Student: The target is the transcriptional regulator SlyA from Paenibacillus: MTKQAPPRSILDGSAGFLMGATYRKISQLFLQRLKPYDITPEQWLVLYCVHEHNGMIQKDIAAKSSKDKPTTTRILDMLESKGFVTKQPGLSDRRSFVVHATDKGKALIAATEAIERKAVEDATAGINAEEYELLIGLLHRIGDNIDRLNDKE

The starting design is a 64-residue minibinder: SSLLRRMHELELLFLRLYAQAGGGDAEFFLEMFRIALEAAADDDDDDDEWEEIYRDMVRYIRRQ

Predicted complex (target, then binder):
Amino acid sequence: MTKQAPPRSILDGSAGFLMGATYRKISQLFLQRLKPYDITPEQWLVLYCVHEHNGMIQKDIAAKSSKDKPTTTRILDMLESKGFVTKQPGLSDRRSFVVHATDKGKALIAATEAIERKAVEDATAGINAEEYELLIGLLHRIGDNIDRLNDKE
Amino acid sequence: SSLLRRMHELELLFLRLYAQAGGGDAEFFLEMFRIALEAAADDDDDDDEWEEIYRDMVRYIRRQ
């Protein structure tokens, strides 16, 4: 592969490194903007997943939010202690928990969703709608490839 | 305007959430409503309208 400018570091050409580094930058921006509202980006994401997918079992929340199960449990316990979610035993399996957003949790999401939207808009400034949709599609394709590989172990 | 419509949608949403919660935690719901209004107004030069909508909500809830 020929380069157009002085050689860049191998990390600058790695999609995996760039995705991780970019995620941390966006998360830090969101953290700064959420700081007055006593919720972390990770807590916000989990609460948003619960709000969007009312009645999800705990393992599905972990999968949807791309977090490990112990981390998800700690976040849900924190959200419950703050009054933003409730847990109920599942009807068909009482050892699995169904999680619901409370009216306080819904109010917090409604108050802060514009903050998340604005952070994404700022982070993607200069990226037009076609480029943005292409980016989203490529990220999904990468994730699907990983899911297929993990299914094989 | 689209901004005024958005602020009225927020007003209806927060009134519904407050009522569904049983009318408790009024100051929390008012604070969340204020934050949502400020965020919606951030895209417009006319910030005065959101403040009056917020004050109306404060008066309504505190009469409860």
């Amino acid at each position: 592969m020929t380069k157009q400018a002085p050689p860049r570091s191998i990390l600058d050409g790695s999609a995996g490194f760039l995705m991780g580094a970019t995620y941390r930058k966006i998360s830090q921006l969101f953290l700064q903007r959420l700081k007055p509202y006593d919720i972390t980006p990770e807590q916000w994401l989990v609460l948003y997943c619960v709000h969007e997918h009312n009645g999800m079992i705990q393992k599905d929340i972990a999968a949807k939010s791309s977090k490990d199960k112990p981390t998800t449990t700690r976040i849900l316990d924190m959200l419950e202690s703050k009054g933003f979610v409730t847990k109920q035993p599942g009807l068909s399996d009482r050892r699995s928990f169904v999680v619901h957003a409370t009216d306080k949790g819904k109010a917090l999401i409604a108050a802060t969703e514009a903050i998340e939207r604005k952070a994404v808009e700022d982070a993607t400034a200069g990226i037009n709608a076609e480029e943005y949709e292409l980016l989203i599609g490529l990220l999904h394709r990468i994730g699907d490839n990983i899911d297929r590989l993990n299914d094989k172990e | 305007s689209s901004l005024l419509r958005r602020m009225h949608e927020l007003e209806l949403l927060f009134l519904r959430l407050y009522a569904q919660a049983g009318g408790g935690d009024a100051e929390f719901f008012l604070e969340m409503f204020r934050i949502a209004l400020e965020a919606a107004a951030d895209d417009d030069d006319d910030d005065d309208e959101w403040e009056e909508i917020y004050r109306d909500m404060v008066r309504y809830i505190r009469r409860q």

Where do they meet?

Tutor: Mainly along a target helix where small Ala107, Ala110 and Ala111 leave room for bulky side chains. The binder's first helix supplies Phe14 and Leu17, and its second supplies Phe28, Phe29, Met32, Ile35 and Ala36, also reaching the target's Tyr37 and Phe84. All structures and binding outcomes here are computed, not measured.

Student: The first round gives the binder valine in place of Met7, proline in place of Glu27, alanine in place of Leu30 and phenylalanine in place of Arg55. What happens?

Tutor: Predicted binding is greatly reduced, so the starting design remains the parent, the best so far. None of these positions had steady target contact, and the variant cannot be placed reliably. Proline may disturb the second helix, but the changes aren't separated.

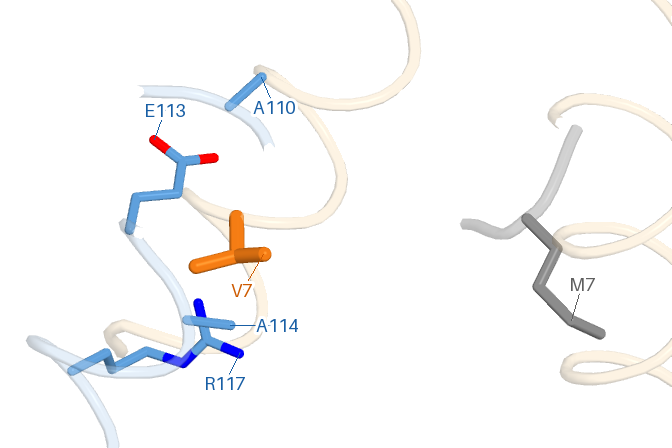
Valine (orange) in place of Met7 (gray), overlaid on the parent's pose, with target Ala110, Glu113, Ala114 and Arg117 (blue). Here and below, any dashes link polar atoms that lie close in one sampled model; the text goes by what most predictions agree on, which may be fewer bonds.

Student: And lysine in place of Gly24, with leucine in place of Ile35?

Tutor: That pair is predicted to improve binding and becomes the parent. Lys24, in a loop, makes no lasting target contact, like the glycine before it. In the second helix, Ile35 touched target Tyr37 and Ala111, while leucine keeps only Tyr37. These contacts don't explain the gain.

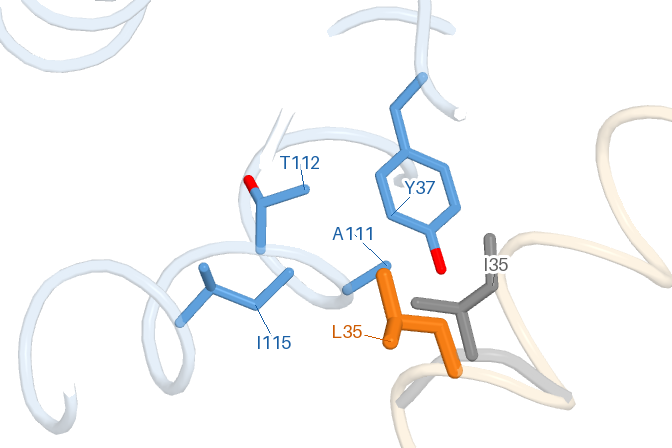
Leucine in place of Ile35, with target Tyr37, Ala111, Thr112 and Ile115.

Student: What about methionine in place of Phe28?

Tutor: It comes out far behind in the prediction. The parent's ring rests against target Phe84 and Lys104, whereas the variant has no dependable binding position. Methionine is also hydrophobic, so the ring's flat, rigid shape probably matters.

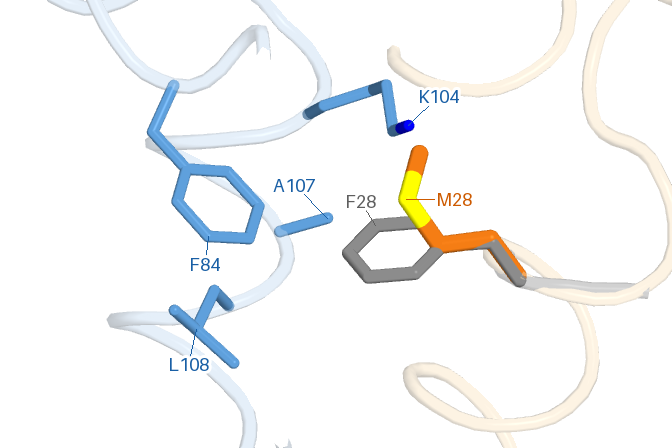
Methionine in place of Phe28, overlaid on the parent's pose, with target Phe84 and Lys104.

Student: Suppose we take serine in place of Ala21, tyrosine in place of Phe29, arginine in place of Glu31 and isoleucine in place of Met32?

Tutor: The design is predicted to bind much worse, and its placement is uncertain. In the parent, Phe29 covers target Asp103, Lys104 and Ala107, while Met32 lies among Tyr37, Ala107, Leu108 and Ala111. Ala21 only grazes the target and Glu31 has no steady contact, so the two central changes are likelier causes.

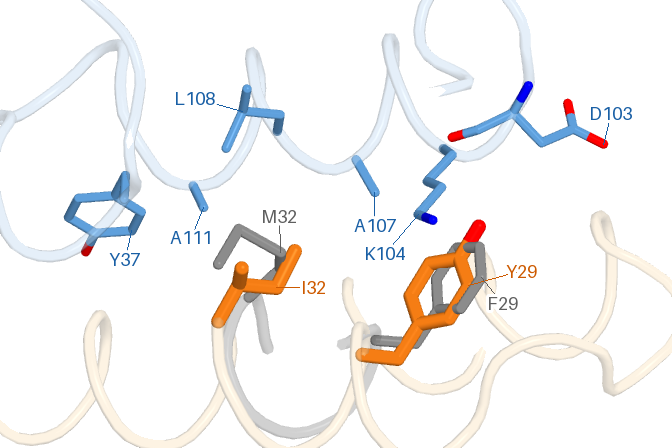
Isoleucine in place of Met32 and tyrosine in place of Phe29, with target Tyr37, Lys104 and Ala107.

Student: And tyrosine in place of Phe29 alone?

Tutor: That is predicted to impair binding severely. No trustworthy complex emerges. In this parent, the added hydroxyl may be hard to accommodate where the ring meets target Asp103, Lys104 and Ala107.

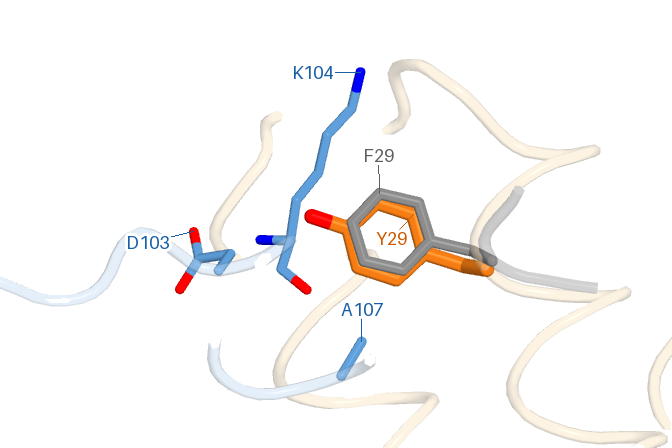
Tyrosine in place of Phe29, with target Asp103, Lys104 and Ala107.

Student: How about arginine in place of Gln20, tryptophan in place of Phe28, phenylalanine in place of Met32 and isoleucine in place of Ala39?

Tutor: Predicted binding is sharply reduced, with no reliable structure to inspect. The parent's Gln20 hydrogen-bonds to target Asp103, and its Ala39 just brushes Ala114. Larger side chains at the already packed positions 28 and 32 may crowd the interface, though no single change can be blamed.

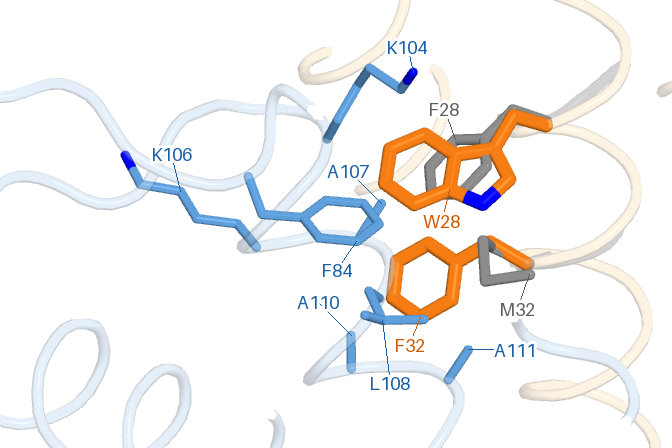
Tryptophan in place of Phe28 and phenylalanine in place of Met32, overlaid on the parent's pose, with target Phe84, Lys104 and Leu108.

Student: What of arginine in place of Leu10, phenylalanine in place of Leu17, tyrosine in place of Phe29 and glutamate in place of Ala40?

Tutor: This round comes out ahead in the prediction, and all four changes carry forward. Positions 10 and 40 previously had no steady contact. Now Arg10, in the first helix, lies against target Ala110 and forms a salt bridge with Glu113. Glu40, in the second, touches target Ala114, pairs with Arg117 and makes a backbone hydrogen bond with Lys118, despite the like charge of Glu113 nearby. Phe17 keeps leucine's contacts with target Asp103, Lys106 and Ala107, while Tyr29 loses Asp103. Binder Asp25 also gains a salt bridge with Lys104.

Tyr29 fared badly alone, so its companions may offset its cost or shift the fit enough to accommodate it.

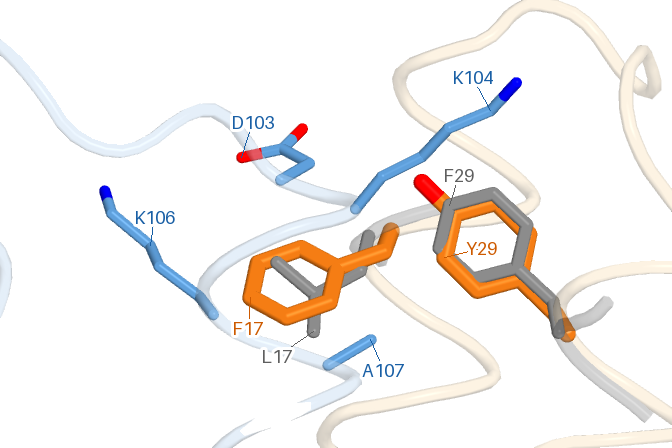
Phenylalanine in place of Leu17 and tyrosine in place of Phe29, with target Asp103, Lys104, Lys106 and Ala107.

Student: And aspartate in place of Phe17, with proline in place of Asp42?

Tutor: They are predicted to diminish binding greatly, leaving the docking unresolved. Aspartate removes a packing ring and would put negative charge beside target Asp103. Proline removes the loop charge that paired with target Lys118. Either could be responsible.

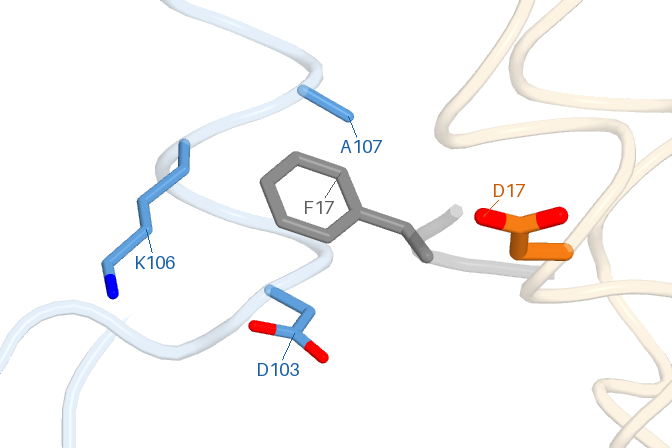
Aspartate in place of Phe17, overlaid on the parent's pose, with target Asp103, Lys106 and Ala107.

Student: What does aspartate in place of Glu40 do?

Tutor: The variant is predicted to bind far worse, and finds no convincing position. The charge is the same but the side chain is one carbon shorter, suggesting that glutamate's reach matters for lying over target Ala114 and meeting Arg117.

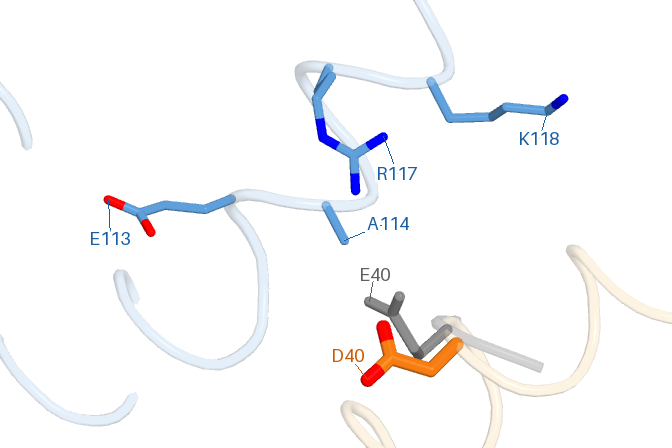
Aspartate in place of Glu40, with target Glu113, Ala114, Arg117 and Lys118.

Student: And arginine in place of Gln20 by itself?

Tutor: Predicted binding is improved, making this the parent. A hydrogen bond from the first helix to target Asp103 becomes a salt bridge, and the added charge attraction plausibly explains the gain. The same change belonged to a losing group earlier, so a group's result needn't apply to each member.

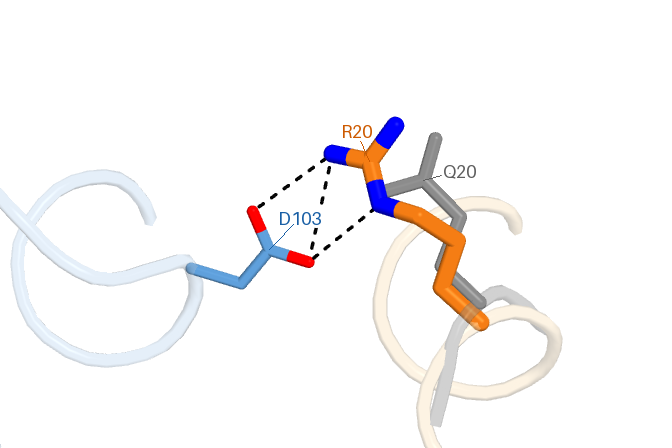
Arginine in place of Gln20, with target Asp103.

Student: How does tyrosine in place of Phe28 fare?

Tutor: It falls far behind the parent in the prediction. Tyrosine still lies against target Lys104 and adds a hydrogen bond to its backbone, but loses Phe84. That aromatic contact seems worth more than the new bond.

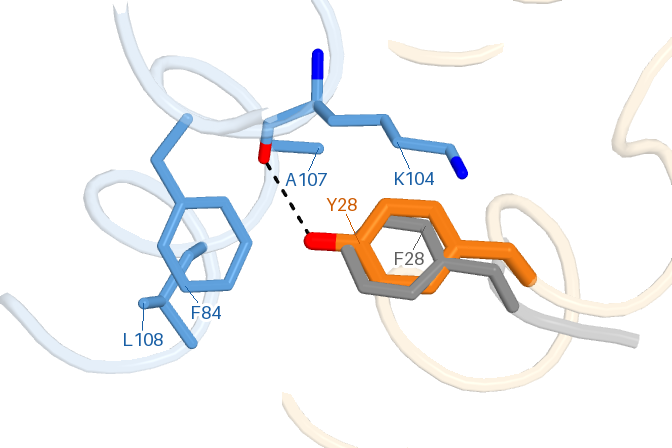
Tyrosine in place of Phe28, with target Phe84, Lys104, Ala107 and Leu108.

Student: What about leucine in place of Phe17, arginine in place of Leu35, arginine in place of Ala39 and isoleucine in place of Glu40?

Tutor: Together they are predicted to impair binding heavily. Leu17 keeps target Asp103 but loses Lys106 and Ala107. Arg35 still meets target Pro36 and Tyr37, but positions 39 and 40 let go of the target's Ala114, Ile115, Arg117 and Lys118. Binder Arg10 loses its salt bridge too, so the damage appears widespread.

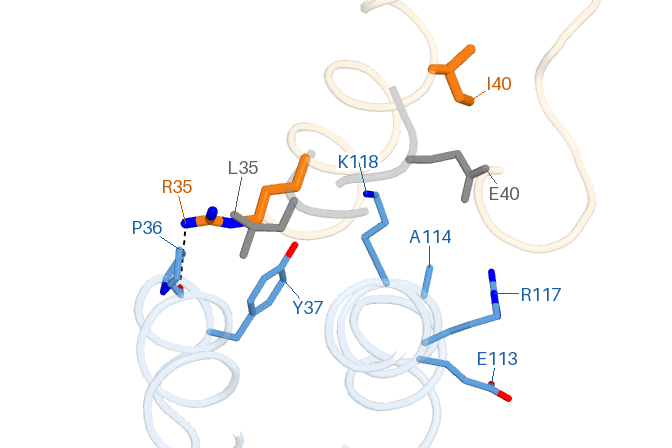
Arginine in place of Leu35 and isoleucine in place of Glu40, with target Pro36, Tyr37, Arg117 and Lys118.

Student: And leucine in place of Phe17, leucine in place of Met32, aspartate in place of Ala39 and arginine in place of Glu51?

Tutor: Predicted binding is much reduced. Leu17 again touches only target Asp103, Leu32 trades Leu108 for Ala107, and Asp39 gives up Ile115 and Lys118. Position 51, in the third helix, stays out of contact. Charge probably suits the spot beside hydrophobic Ile115 poorly, though that change isn't isolated.

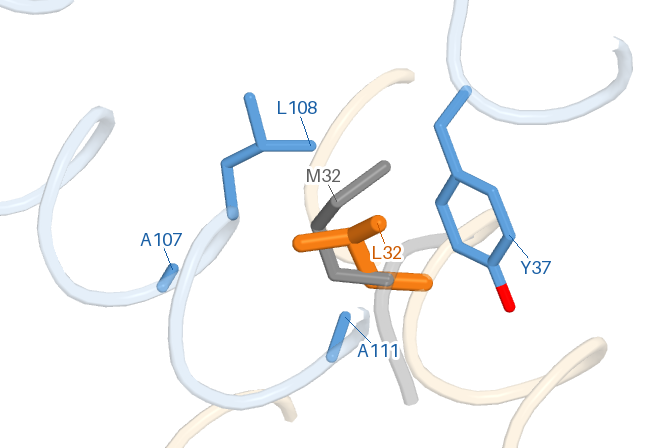
Leucine in place of Met32, with target Tyr37, Ala107, Leu108 and Ala111.

Student: What follows from arginine in place of Glu31 and isoleucine in place of Met32?

Tutor: The pair is predicted to bind much worse. Arg31 gains a hydrogen bond to the backbone of target Pro36, and Ile32 keeps methionine's partners while adding Ala107. Elsewhere, however, binder Arg10 loses its bridge to Glu113, Phe14 loses Ala110 and Ala39 loses Ile115. Local gains may come at the expense of the wider fit.

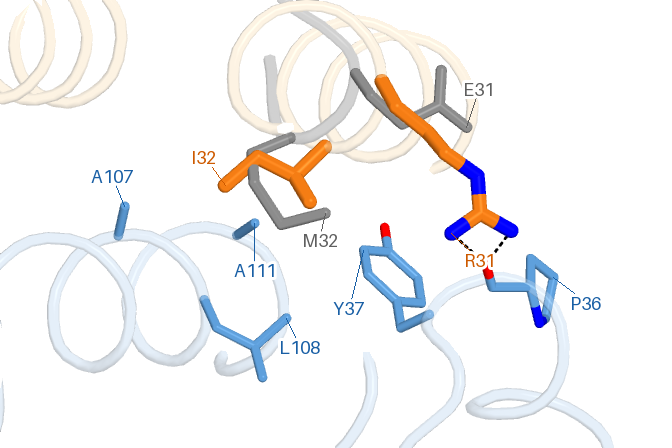
Isoleucine in place of Met32 and arginine in place of Glu31, with target Pro36, Tyr37 and Leu108.

Student: And isoleucine in place of Met32, with alanine in place of Glu49?

Tutor: This comes out far behind in the prediction, without a credible bound arrangement. Glu49, in the third helix, had no steady target contact, so suspicion falls on losing methionine's fit against target Tyr37, Leu108 and Ala111.

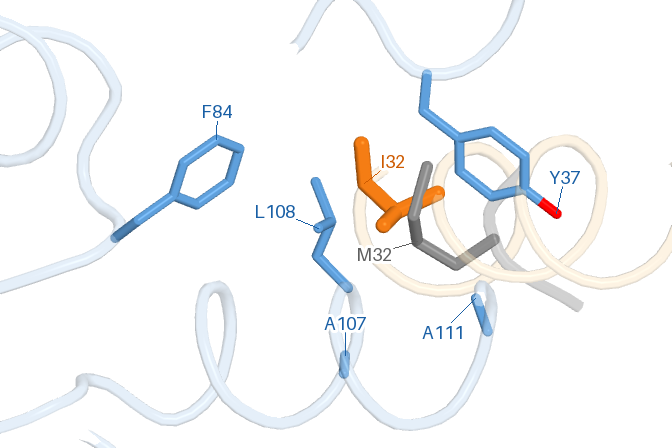
Isoleucine in place of Met32, overlaid on the parent's pose, with target Tyr37, Leu108 and Ala111.

Student: How about isoleucine in place of Met32, with glycine in place of Asp47?

Tutor: Again predicted binding is greatly reduced, and the complex is uncertain. Asp47 had no lasting target contact, though glycine could loosen the third helix. Every replacement of Met32 accompanies a loss, suggesting that its flexible, unbranched chain fits best, but it is never changed alone.

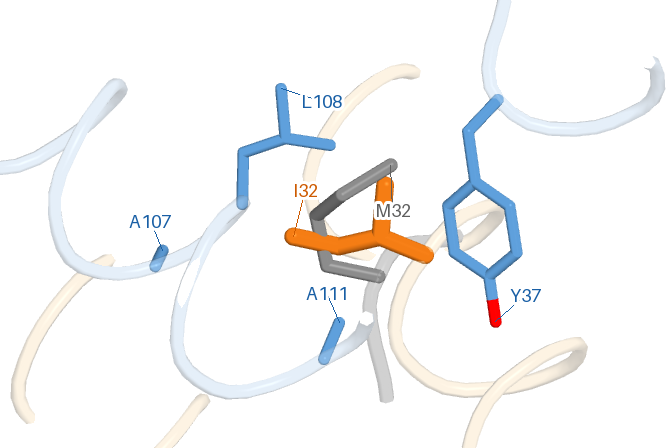
Isoleucine in place of Met32, with target Tyr37, Ala107, Leu108 and Ala111.

Student: Where does that leave the design?

Tutor: The best overall carries Arg10, Phe17, Arg20, Lys24, Tyr29, Leu35 and Glu40. It has a confidently modelled interface and is predicted to bind far better than the start. Its sequence is: SSLLRRMHERELLFLRFYARAGGKDAEFYLEMFRLALEAEADDDDDDDEWEEIYRDMVRYIRRQ

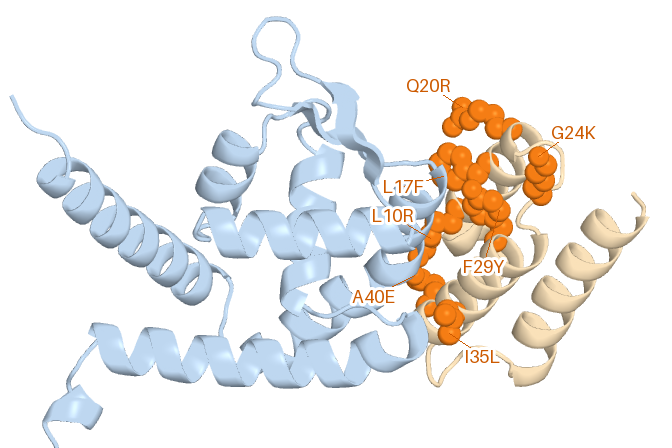
The final complex, with the target pale blue, the binder pale orange and side chains that differ from the start as orange spheres.

Student: What does this target want from a binder?

Tutor: The predictions favor a hydrophobic center with complementary charges around it. In the center, binder Phe14 and Phe17 cover the alanine-rich target helix, Phe28 meets Phe84, and Met32 fits among Tyr37, Leu108 and Ala111. Binder Leu35 rests on Pro36 and Tyr37, with small Ala36 and Ala39 against Ala111 and Ile115. Around them, binder Arg10, Arg20, Asp25, Glu40 and Asp42 pair with target Glu113, Asp103, Lys104, Arg117 and Lys118, respectively.

Single changes give the clearest predicted preferences: phenylalanine at 28, arginine at 20 and glutamate over aspartate at 40. Tyrosine at 29 is tolerated only alongside certain other changes. Less directly, the predictions argue against replacing Met32, shrinking Phe17, putting charge at 17 or 39, and gaining a hydrogen bond at the cost of established packing.